The target is 2-amino-4-hydroxy-6-hydroxymethyldihydropteridine pyrophosphokinase from Idiomarinaceae.

Target sequence: MRYLCSLGSNLQAAFNIERAQQALAQLPGQLYTSAVIKTKPVAIDTDNDFLNALFIIDTPLNATQLKQYFNAIEIAQGRDRDDPRCSEKDRPIDIDILSDDIHDNRQVPDYLQALYQDFYAAIKTQLGASCA

Starting minibinder: MKLKFFKDKPPFLNFFRLEEKDEDGDIFIIDFFPQNPESDSVFLFVFVIKDGEIIYTEVVNFKIDKKKYEKELKKIAKKIIKKAKKKIKK

Folding the sequences together gives this model.
Amino acid sequence: MRYLCSLGSNLQAAFNIERAQQALAQLPGQLYTSAVIKTKPVAIDTDNDFLNALFIIDTPLNATQLKQYFNAIEIAQGRDRDDPRCSEKDRPIDIDILSDDIHDNRQVPDYLQALYQDFYAAIKTQLGASCA
Amino acid sequence: MKLKFFKDKPPFLNFFRLEEKDEDGDIFIIDFFPQNPESDSVFLFVFVIKDGEIIYTEVVNFKIDKKKYEKELKKIAKKIIKKAKKKIKK
């Protein structure tokens, strides 16, 4: 089953995104990743930028099991040696399932829509779309 | 029984993978994620693969002895493999 998912981080963001992607690549199935972009957080009253990426995972795991795998990655990355002074801006890694329909962009946040369009266009050929 | 270490360059996440093939040709993959380097709790993700397809999955949480965690992980993995085989019901 194919899931459209998102990654986000604003604490050592490049490191934590790469670390999460390496863990996700070990999951049985097929992983497709987008470019990593800078975004402004909407839900936090701050000027701090986030790094975000999208990915598609084709896996036999159901959504509950996949969420548990994502949660384990988040816990491992979020509980590693937290500095008390960093707790106010700690966003080490967020991994979310957006949709179980990769063709449906309605669950993609507005700030990721442009990324989704570029990502989806790039992966259509890899997913065996008829494009001779 | 093969215990693979998927160690990233520091400061990356470390986790362990155990792979085992049983007499019926089923492949058992168990991924171990410690909650953090200091934790004695691990998440275990169990996958059983038959003929290239995943036919069983399980997620469990265990506490382990950190001083001998590799031996403890192999011991837990053997118990989980026996449990998974019973649930698949040959």
């Amino acid at each position: 089953m194919r899931y459209l998912c998102s990654l986000g981080s604003n604490l050592q963001a490049a490191f934590n995104i790469e670390r999460a992607q390496q863990a996700l690549a070990q999951l049985p199935g097929q992983l497709y990743t987008s470019a990593v972009i800078k975004t402004k957080p909407v839900a936090i009253d701050t000027d701090n930028d986030f790094l975000n990426a999208l990915f598609i995972i084709d896996t036999p795991l159901n959504a509950t099991q996949l969420k548990q795998y994502f949660n384990a990655i988040e816990i491992a990355q979020g509980r590693d040696r937290d500095d008390p002074r960093c707790s106010e801006k700690d966003r080490p890694i967020d991994i979310d399932i957006l949709s179980d329909d990769i063709h449906d962009n309605r669950q993609v946040p507005d700030y990721l829509q442009a990324l989704y369009q570029d990502f989806y266009a790039a992966i259509k050929t890899q997913l065996g779309a008829s494009c001779a | 029984m093969k215990l693979k270490f998927f160690k990233d360059k520091p400061p990356f996440l470390n986790f362990f993978r155990l792979e085992e093939k049983d007499e019926d040709g089923d492949i058992f993959i168990i991924d171990f994620f410690p909650q953090n380097p200091e934790s004695d709790s691990v998440f275990l993700f169990v996958f059983v693969i038959k003929d290239g397809e995943i036919i069983y999955t399980e997620v469990v949480n265990f506490k382990i002895d950190k001083k001998k965690y590799e031996k403890e992980l192999k011991k837990i993995a053997k118990k989980i493999i026996k449990k998974a085989k019973k649930k698949i019901k040959k």

All structures and binding outcomes described here are computational predictions, and none has been measured experimentally.

## Design 1: position 12

The binder with F12→M is expected to bind about as avidly as the starting sequence, which remains the baseline. With either hydrophobic residue in this loop, the model cannot place the binder reliably.

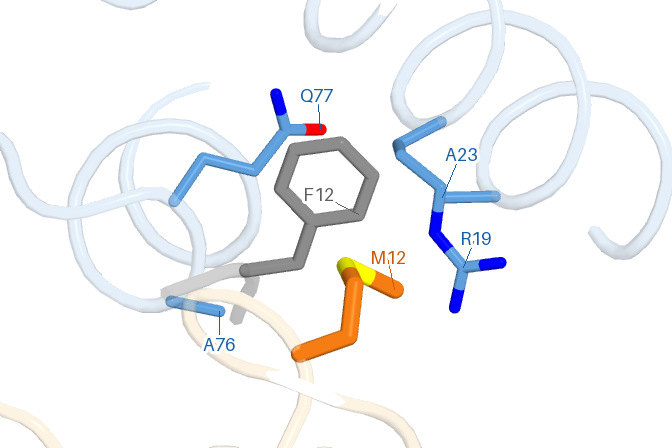
F12→M near target R19, A23, A76 and Q77, with the old binder superimposed on the new pose; close-ups show old side chains in gray, new in orange and target residues in blue. Each close-up shows one of several predicted models, with close polar atoms joined by dashes; the description keeps to bonds found in a majority of the models.

## Design 2: positions 11, 31 and 36

Introduced into the binder, P11→G/D31→V/N36→E leaves predicted affinity roughly conserved. These swaps, in two loops and strand 2, still yield no dependable binding mode and are set aside.

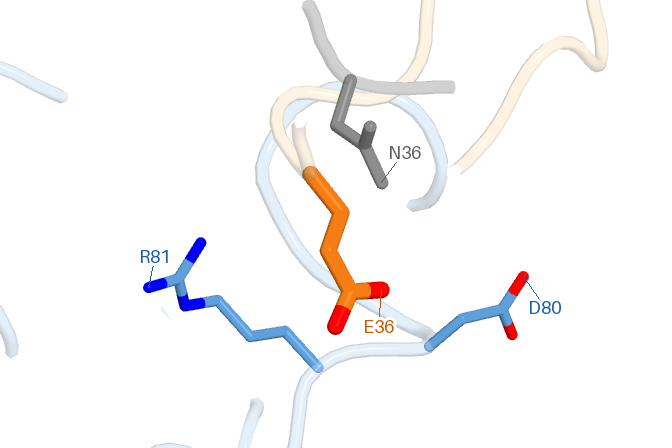
N36→E near target D80 and R81, with the old binder superimposed on the new pose.

## Design 3: position 57

Predicted affinity for the T57→F variant goes up. A defined pose emerges, with the new ring on strand 4 lying against target L61, Q65 and Q68. Phenylalanine offers a broad nonpolar face that threonine lacks, plausibly covering the leucine and the glutamines' methylene groups. This becomes the baseline.

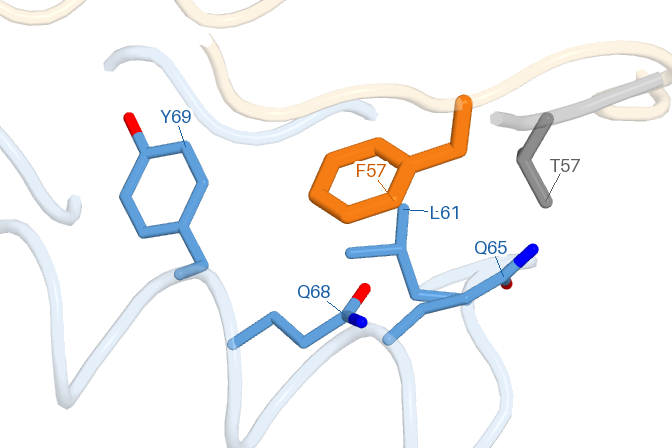
T57→F beside target L61, Q65, Q68 and Y69.

## Design 4: positions 33 and 54

In modelled binding, F33→L/I54→L makes the binder superior to the baseline. On strand 2, residue 33 trades target R19, A23, I73, A76 and Q77 for Y69 and A72. On strand 4, residue 54 keeps target P60 and L61 but leaves P28. The pose shifts, and binder D31 gains a hydrogen bond to target Y69 while other contacts with R19 and A76 lapse. Neither swap can be credited alone, and both carry forward.

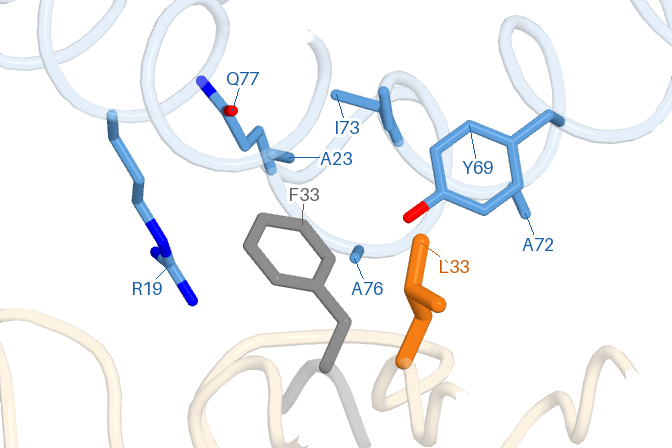
F33→L among target R19, A23, Y69, A72, I73, A76 and Q77.

## Design 5: positions 6 and 57

The F6→Y/F57→M design is predicted to be far looser than the baseline, and its pose becomes uncertain. Binder F6, in a loop, had no stable contact, whereas F57 rested against target Q65. Losing that ring is the likelier cause, although the swaps are not separated.

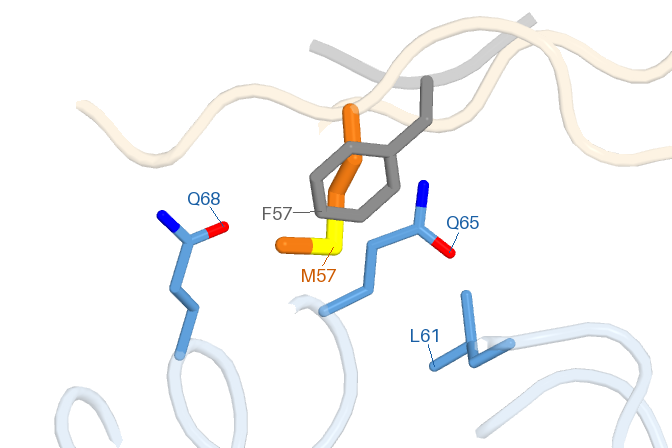
F57→M beside target L61, Q65 and Q68.

## Design 6: positions 34, 45 and 54

The binder with P34→S/F45→R/L54→I is expected to bind about as avidly as the baseline, which stands. On strand 3, F45 covered target Q68, Y69 and A72. In a shifted pose, arginine instead hydrogen-bonds to Y69 and the backbone of A23 and Q26, perhaps compensating for the lost ring. Binder residue 34 remains marginal, and residue 54 exchanges target L61 for P28.

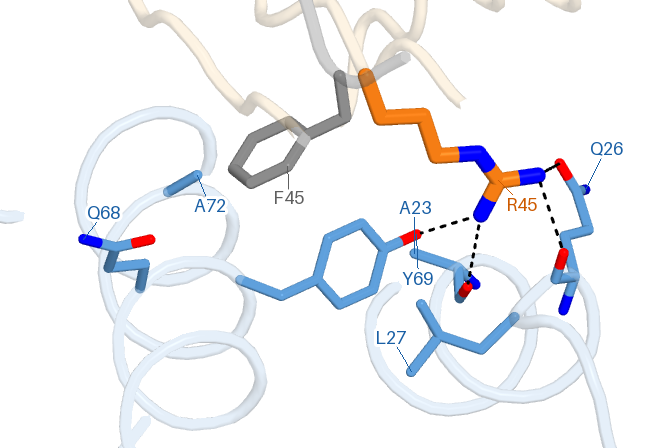
F45→R among target A23, Q26, L27, Q68, Y69 and A72.

## Design 7: position 43

Introduced into strand 3, F43→I leaves predicted affinity essentially conserved. The smaller side chain keeps target A72 but loses I75, suggesting that a ring is dispensable here. The baseline retains phenylalanine.

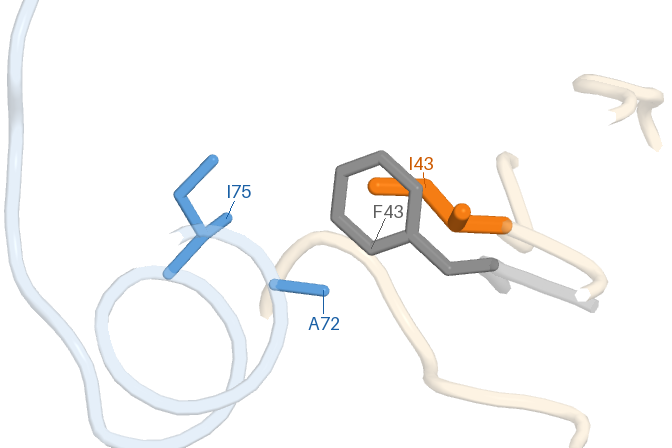
F43→I beside target A72 and I75.

## Design 8: position 36

Predicted affinity for the N36→L variant rises. Asparagine had no lasting partner, but leucine in this loop nestles against target F15 and R19, and its backbone hydrogen-bonds to that of A76. A nonpolar side chain plausibly suits the aromatic ring and the arginine's aliphatic stem. As the pose adjusts, binder L33 and Q35 reach target A76, and the P34 backbone bonds to R19. The swap joins the baseline.

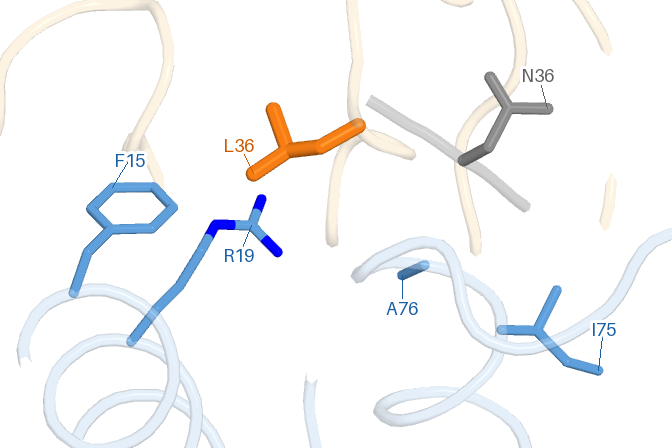
N36→L among target F15, R19, I75 and A76.

## Design 9: position 35

In modelled binding, Q35→I leaves the binder inferior to the baseline. Glutamine lay against target A76, which isoleucine only grazes. The pose moves, separating binder L36 from target F15 and breaking the bond between binder P34 and target R19. A β-branched residue may fit this loop poorly despite being more hydrophobic.

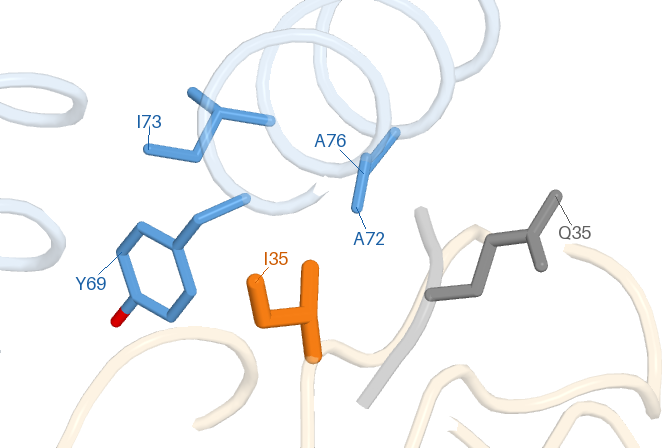
Q35→I near target Y69, A72, I73 and A76, with the old binder superimposed on the new pose.

## Design 10: positions 15, 33 and 36

With F15→W/L33→G/L36→E, predicted binding is much looser than the baseline. Binder loop residue 15 moves from target A23 to Y69, A72 and I73 in an altered pose. Glycine gives up L33's hold on target I73 and A76, while glutamate abandons target F15, R19 and A76 and merely brushes I75. Removing both leucines probably matters, but the tryptophan may also contribute.

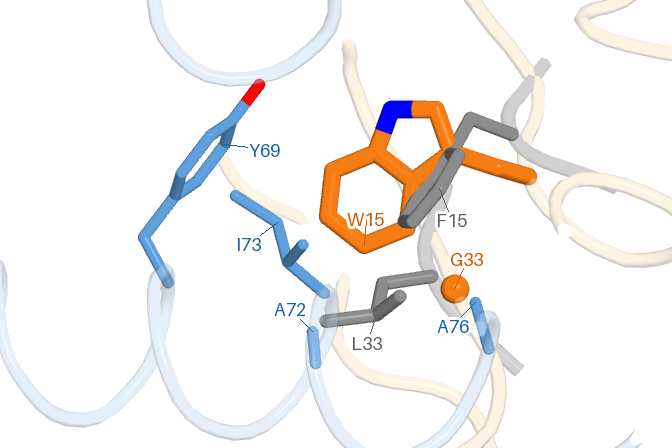
F15→W/L33→G near target Y69, A72, I73 and A76, with the old binder superimposed on the new pose.

## Design 11: position 31

The binder with D31→N is expected to match the baseline and is not adopted. Aspartate only skimmed target Q26, whereas the amide hydrogen-bonds to the Q26 backbone and to Y69. However, the pose shifts and binder L36 leaves target F15, so new polar contacts appear to replace existing interactions without net benefit.

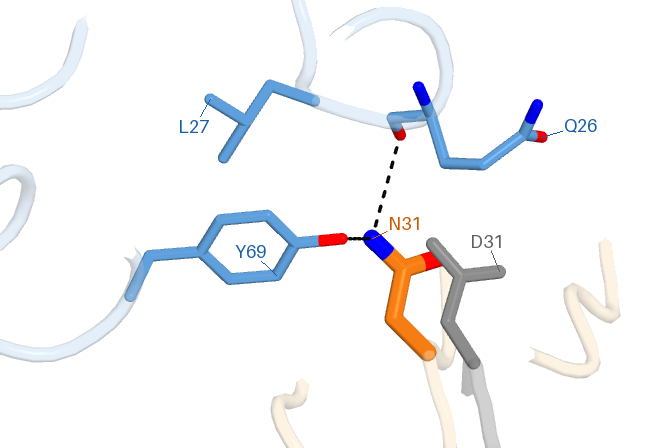
D31→N beside target Q26, L27 and Y69.

## Design 12: positions 12, 13 and 57

Introduced together, F12→Y/L13→K/F57→E severely compromises predicted affinity, leaving no reliable pose. Binder F12 and L13 both touched target F15, L13 also met R19, and F57 covered L61, Q65 and Q68. Lysine near an arginine and glutamate against a leucine are both plausible liabilities.

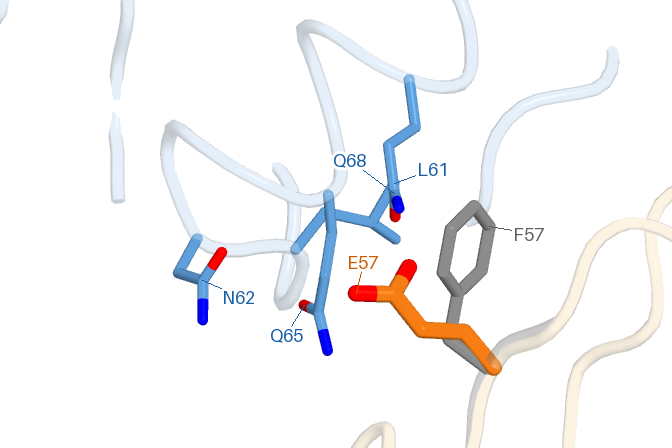
F57→E near target L61, N62, Q65 and Q68, with the variant superimposed on the earlier pose.

## Design 13: position 13

Predicted affinity for the L13→F variant stays about the same. Leucine's contacts with target F15 and R19 disappear, and the ring finds no consistent partner, while binder Q35 gains target I75. The leucine thus seems inessential, but the baseline is unchanged.

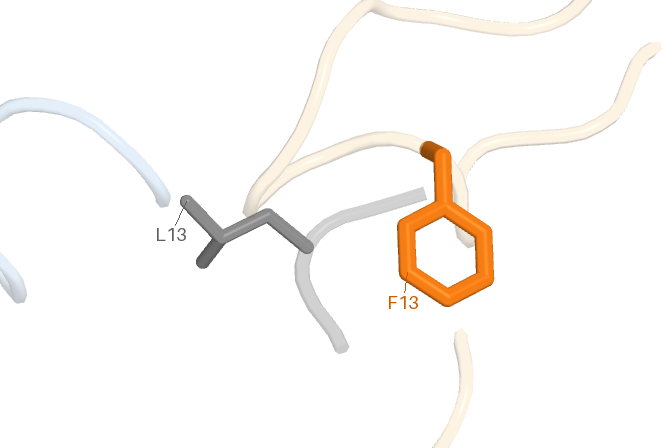
L13→F, with the old binder superimposed on the new pose and no target residue close enough to draw.

## Design 14: positions 47 and 54

In modelled binding, F47→Q/L54→R makes the binder far inferior to the baseline, with no settled pose. F47 on strand 3 contacted target L27, P28, L61 and Y69, and binder L54 adjoined P60 and L61. This largely hydrophobic patch presumably offers polar replacements little in return for shedding water, though either swap could dominate.

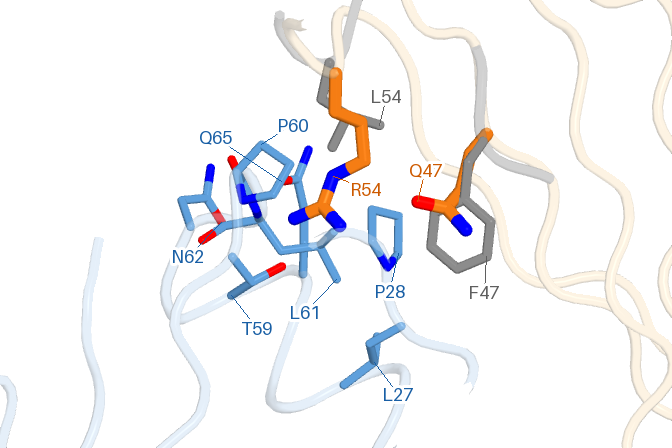
F47→Q/L54→R near target L27, P28, T59, P60, L61, N62 and Q65, with the variant superimposed on the earlier pose.

## Design 15: position 57

The F57→H design is predicted to be looser than the baseline. Histidine keeps target Q65 but loses L61 and Q68, and the pose shifts. Its smaller, more polar ring appears to cover this surface only partly.

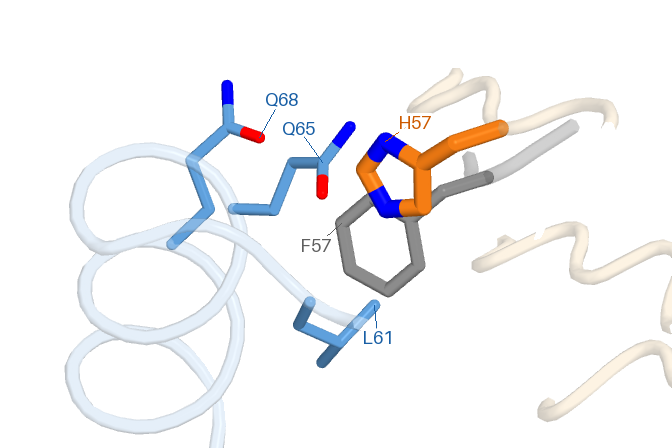
F57→H beside target L61, Q65 and Q68.

## Design 16: position 57

The binder with F57→I is expected to bind far less avidly than the baseline. The model can no longer place it with confidence. Hydrophobicity alone seems insufficient: like the original threonine, isoleucine is β-branched and lacks the flat face that spanned target L61, Q65 and Q68.

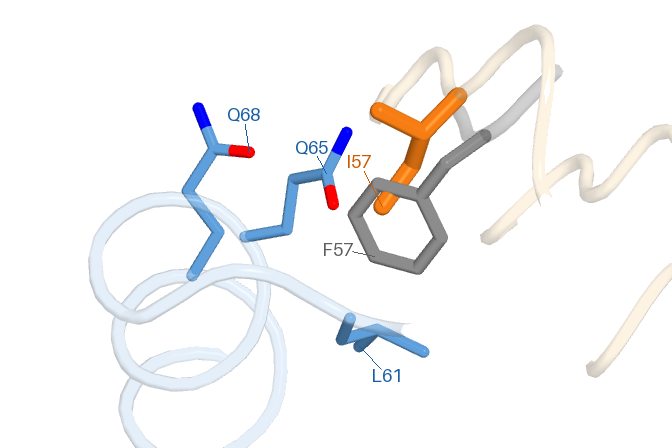
F57→I beside target L61, Q65 and Q68.

## Design 17: positions 9, 33 and 43

Introduced into the binder, K9→Q/L33→D/F43→M sharply compromises predicted affinity and leaves the pose unresolved. Loop residue K9 had no regular partner, but L33 met target I73 and A76, and F43 met A72, I75 and A76. Since position 43 earlier tolerated isoleucine, a charge against this nonpolar helix face is the leading, unproven, explanation.

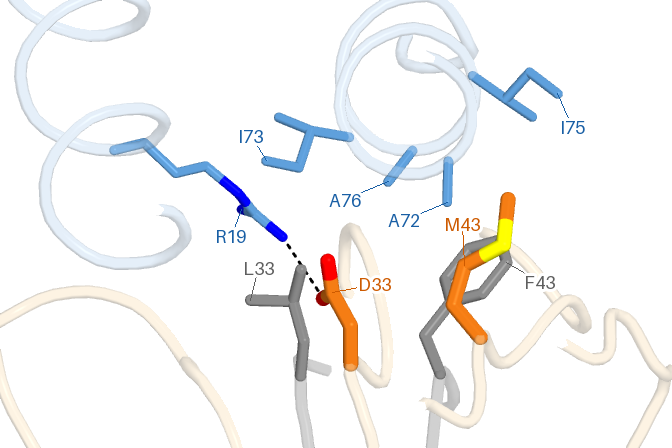
L33→D/F43→M near target R19, A72, I73, I75 and A76.

## Design 18: positions 13, 41 and 49

Predicted affinity for the L13→F/S41→R/I49→F variant goes up, and all three swaps are kept. Residue 13 exchanges packing against target F15 and R19 for a backbone hydrogen bond to R19. On strand 3, residue 41 still lacks a stable contact and residue 49 still meets target P28. Binder F6 gains target Q26, while F57 loses Q68. L13→F alone was neutral, and these contacts do not clearly explain the gain.

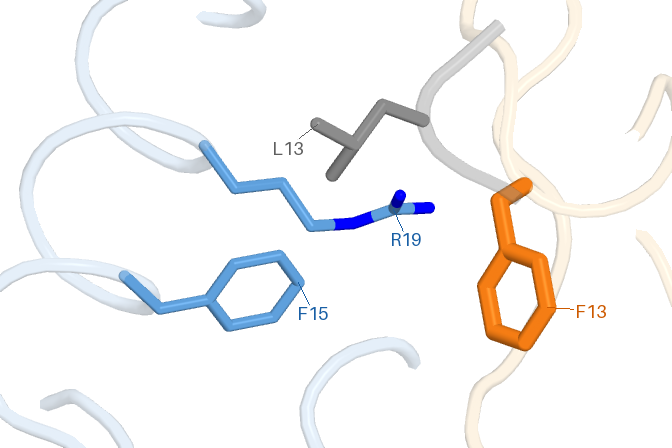
L13→F beside target F15 and R19.

## What the predictions favor

Design 18 is the best overall, with a confidently modelled interface and far better predicted binding than the start. It carries L13→F/F33→L/N36→L/S41→R/I49→F/I54→L/T57→F.

Final sequence: MKLKFFKDKPPFFNFFRLEEKDEDGDIFIIDFLPQLPESDRVFLFVFVFKDGELIYFEVVNFKIDKKKYEKELKKIAKKIIKKAKKKIKK

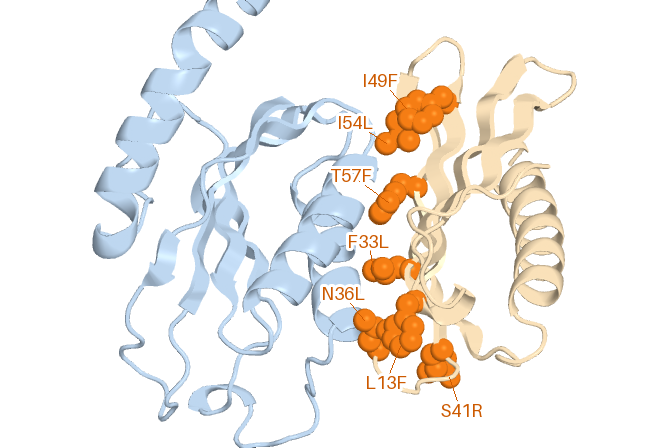
The final complex, with the target pale blue, the binder pale orange and side chains that differ from the start as orange spheres.

The predictions favor a largely hydrophobic sheet laid across the target's helices and adjoining loops. Single swaps give the clearest support for phenylalanine at binder position 57, against target L61 and Q65, and leucine at 36, against target F15 and R19. Combined swaps suggest keeping binder F47 and L54 nonpolar over target P28, P60 and L61, and L33 over I73 and A76. Binder F43 and F45 cover the helix around target A72 but appear more replaceable. Hydrogen bonds involving target R19, Q26 and A76 complete the interface, although extra polar contacts do not necessarily improve predicted affinity.

The predictions disfavor histidine or isoleucine at 57, isoleucine in place of Q35, and combinations that strip away or charge the nonpolar side chains at 33, 36, 47 and 54.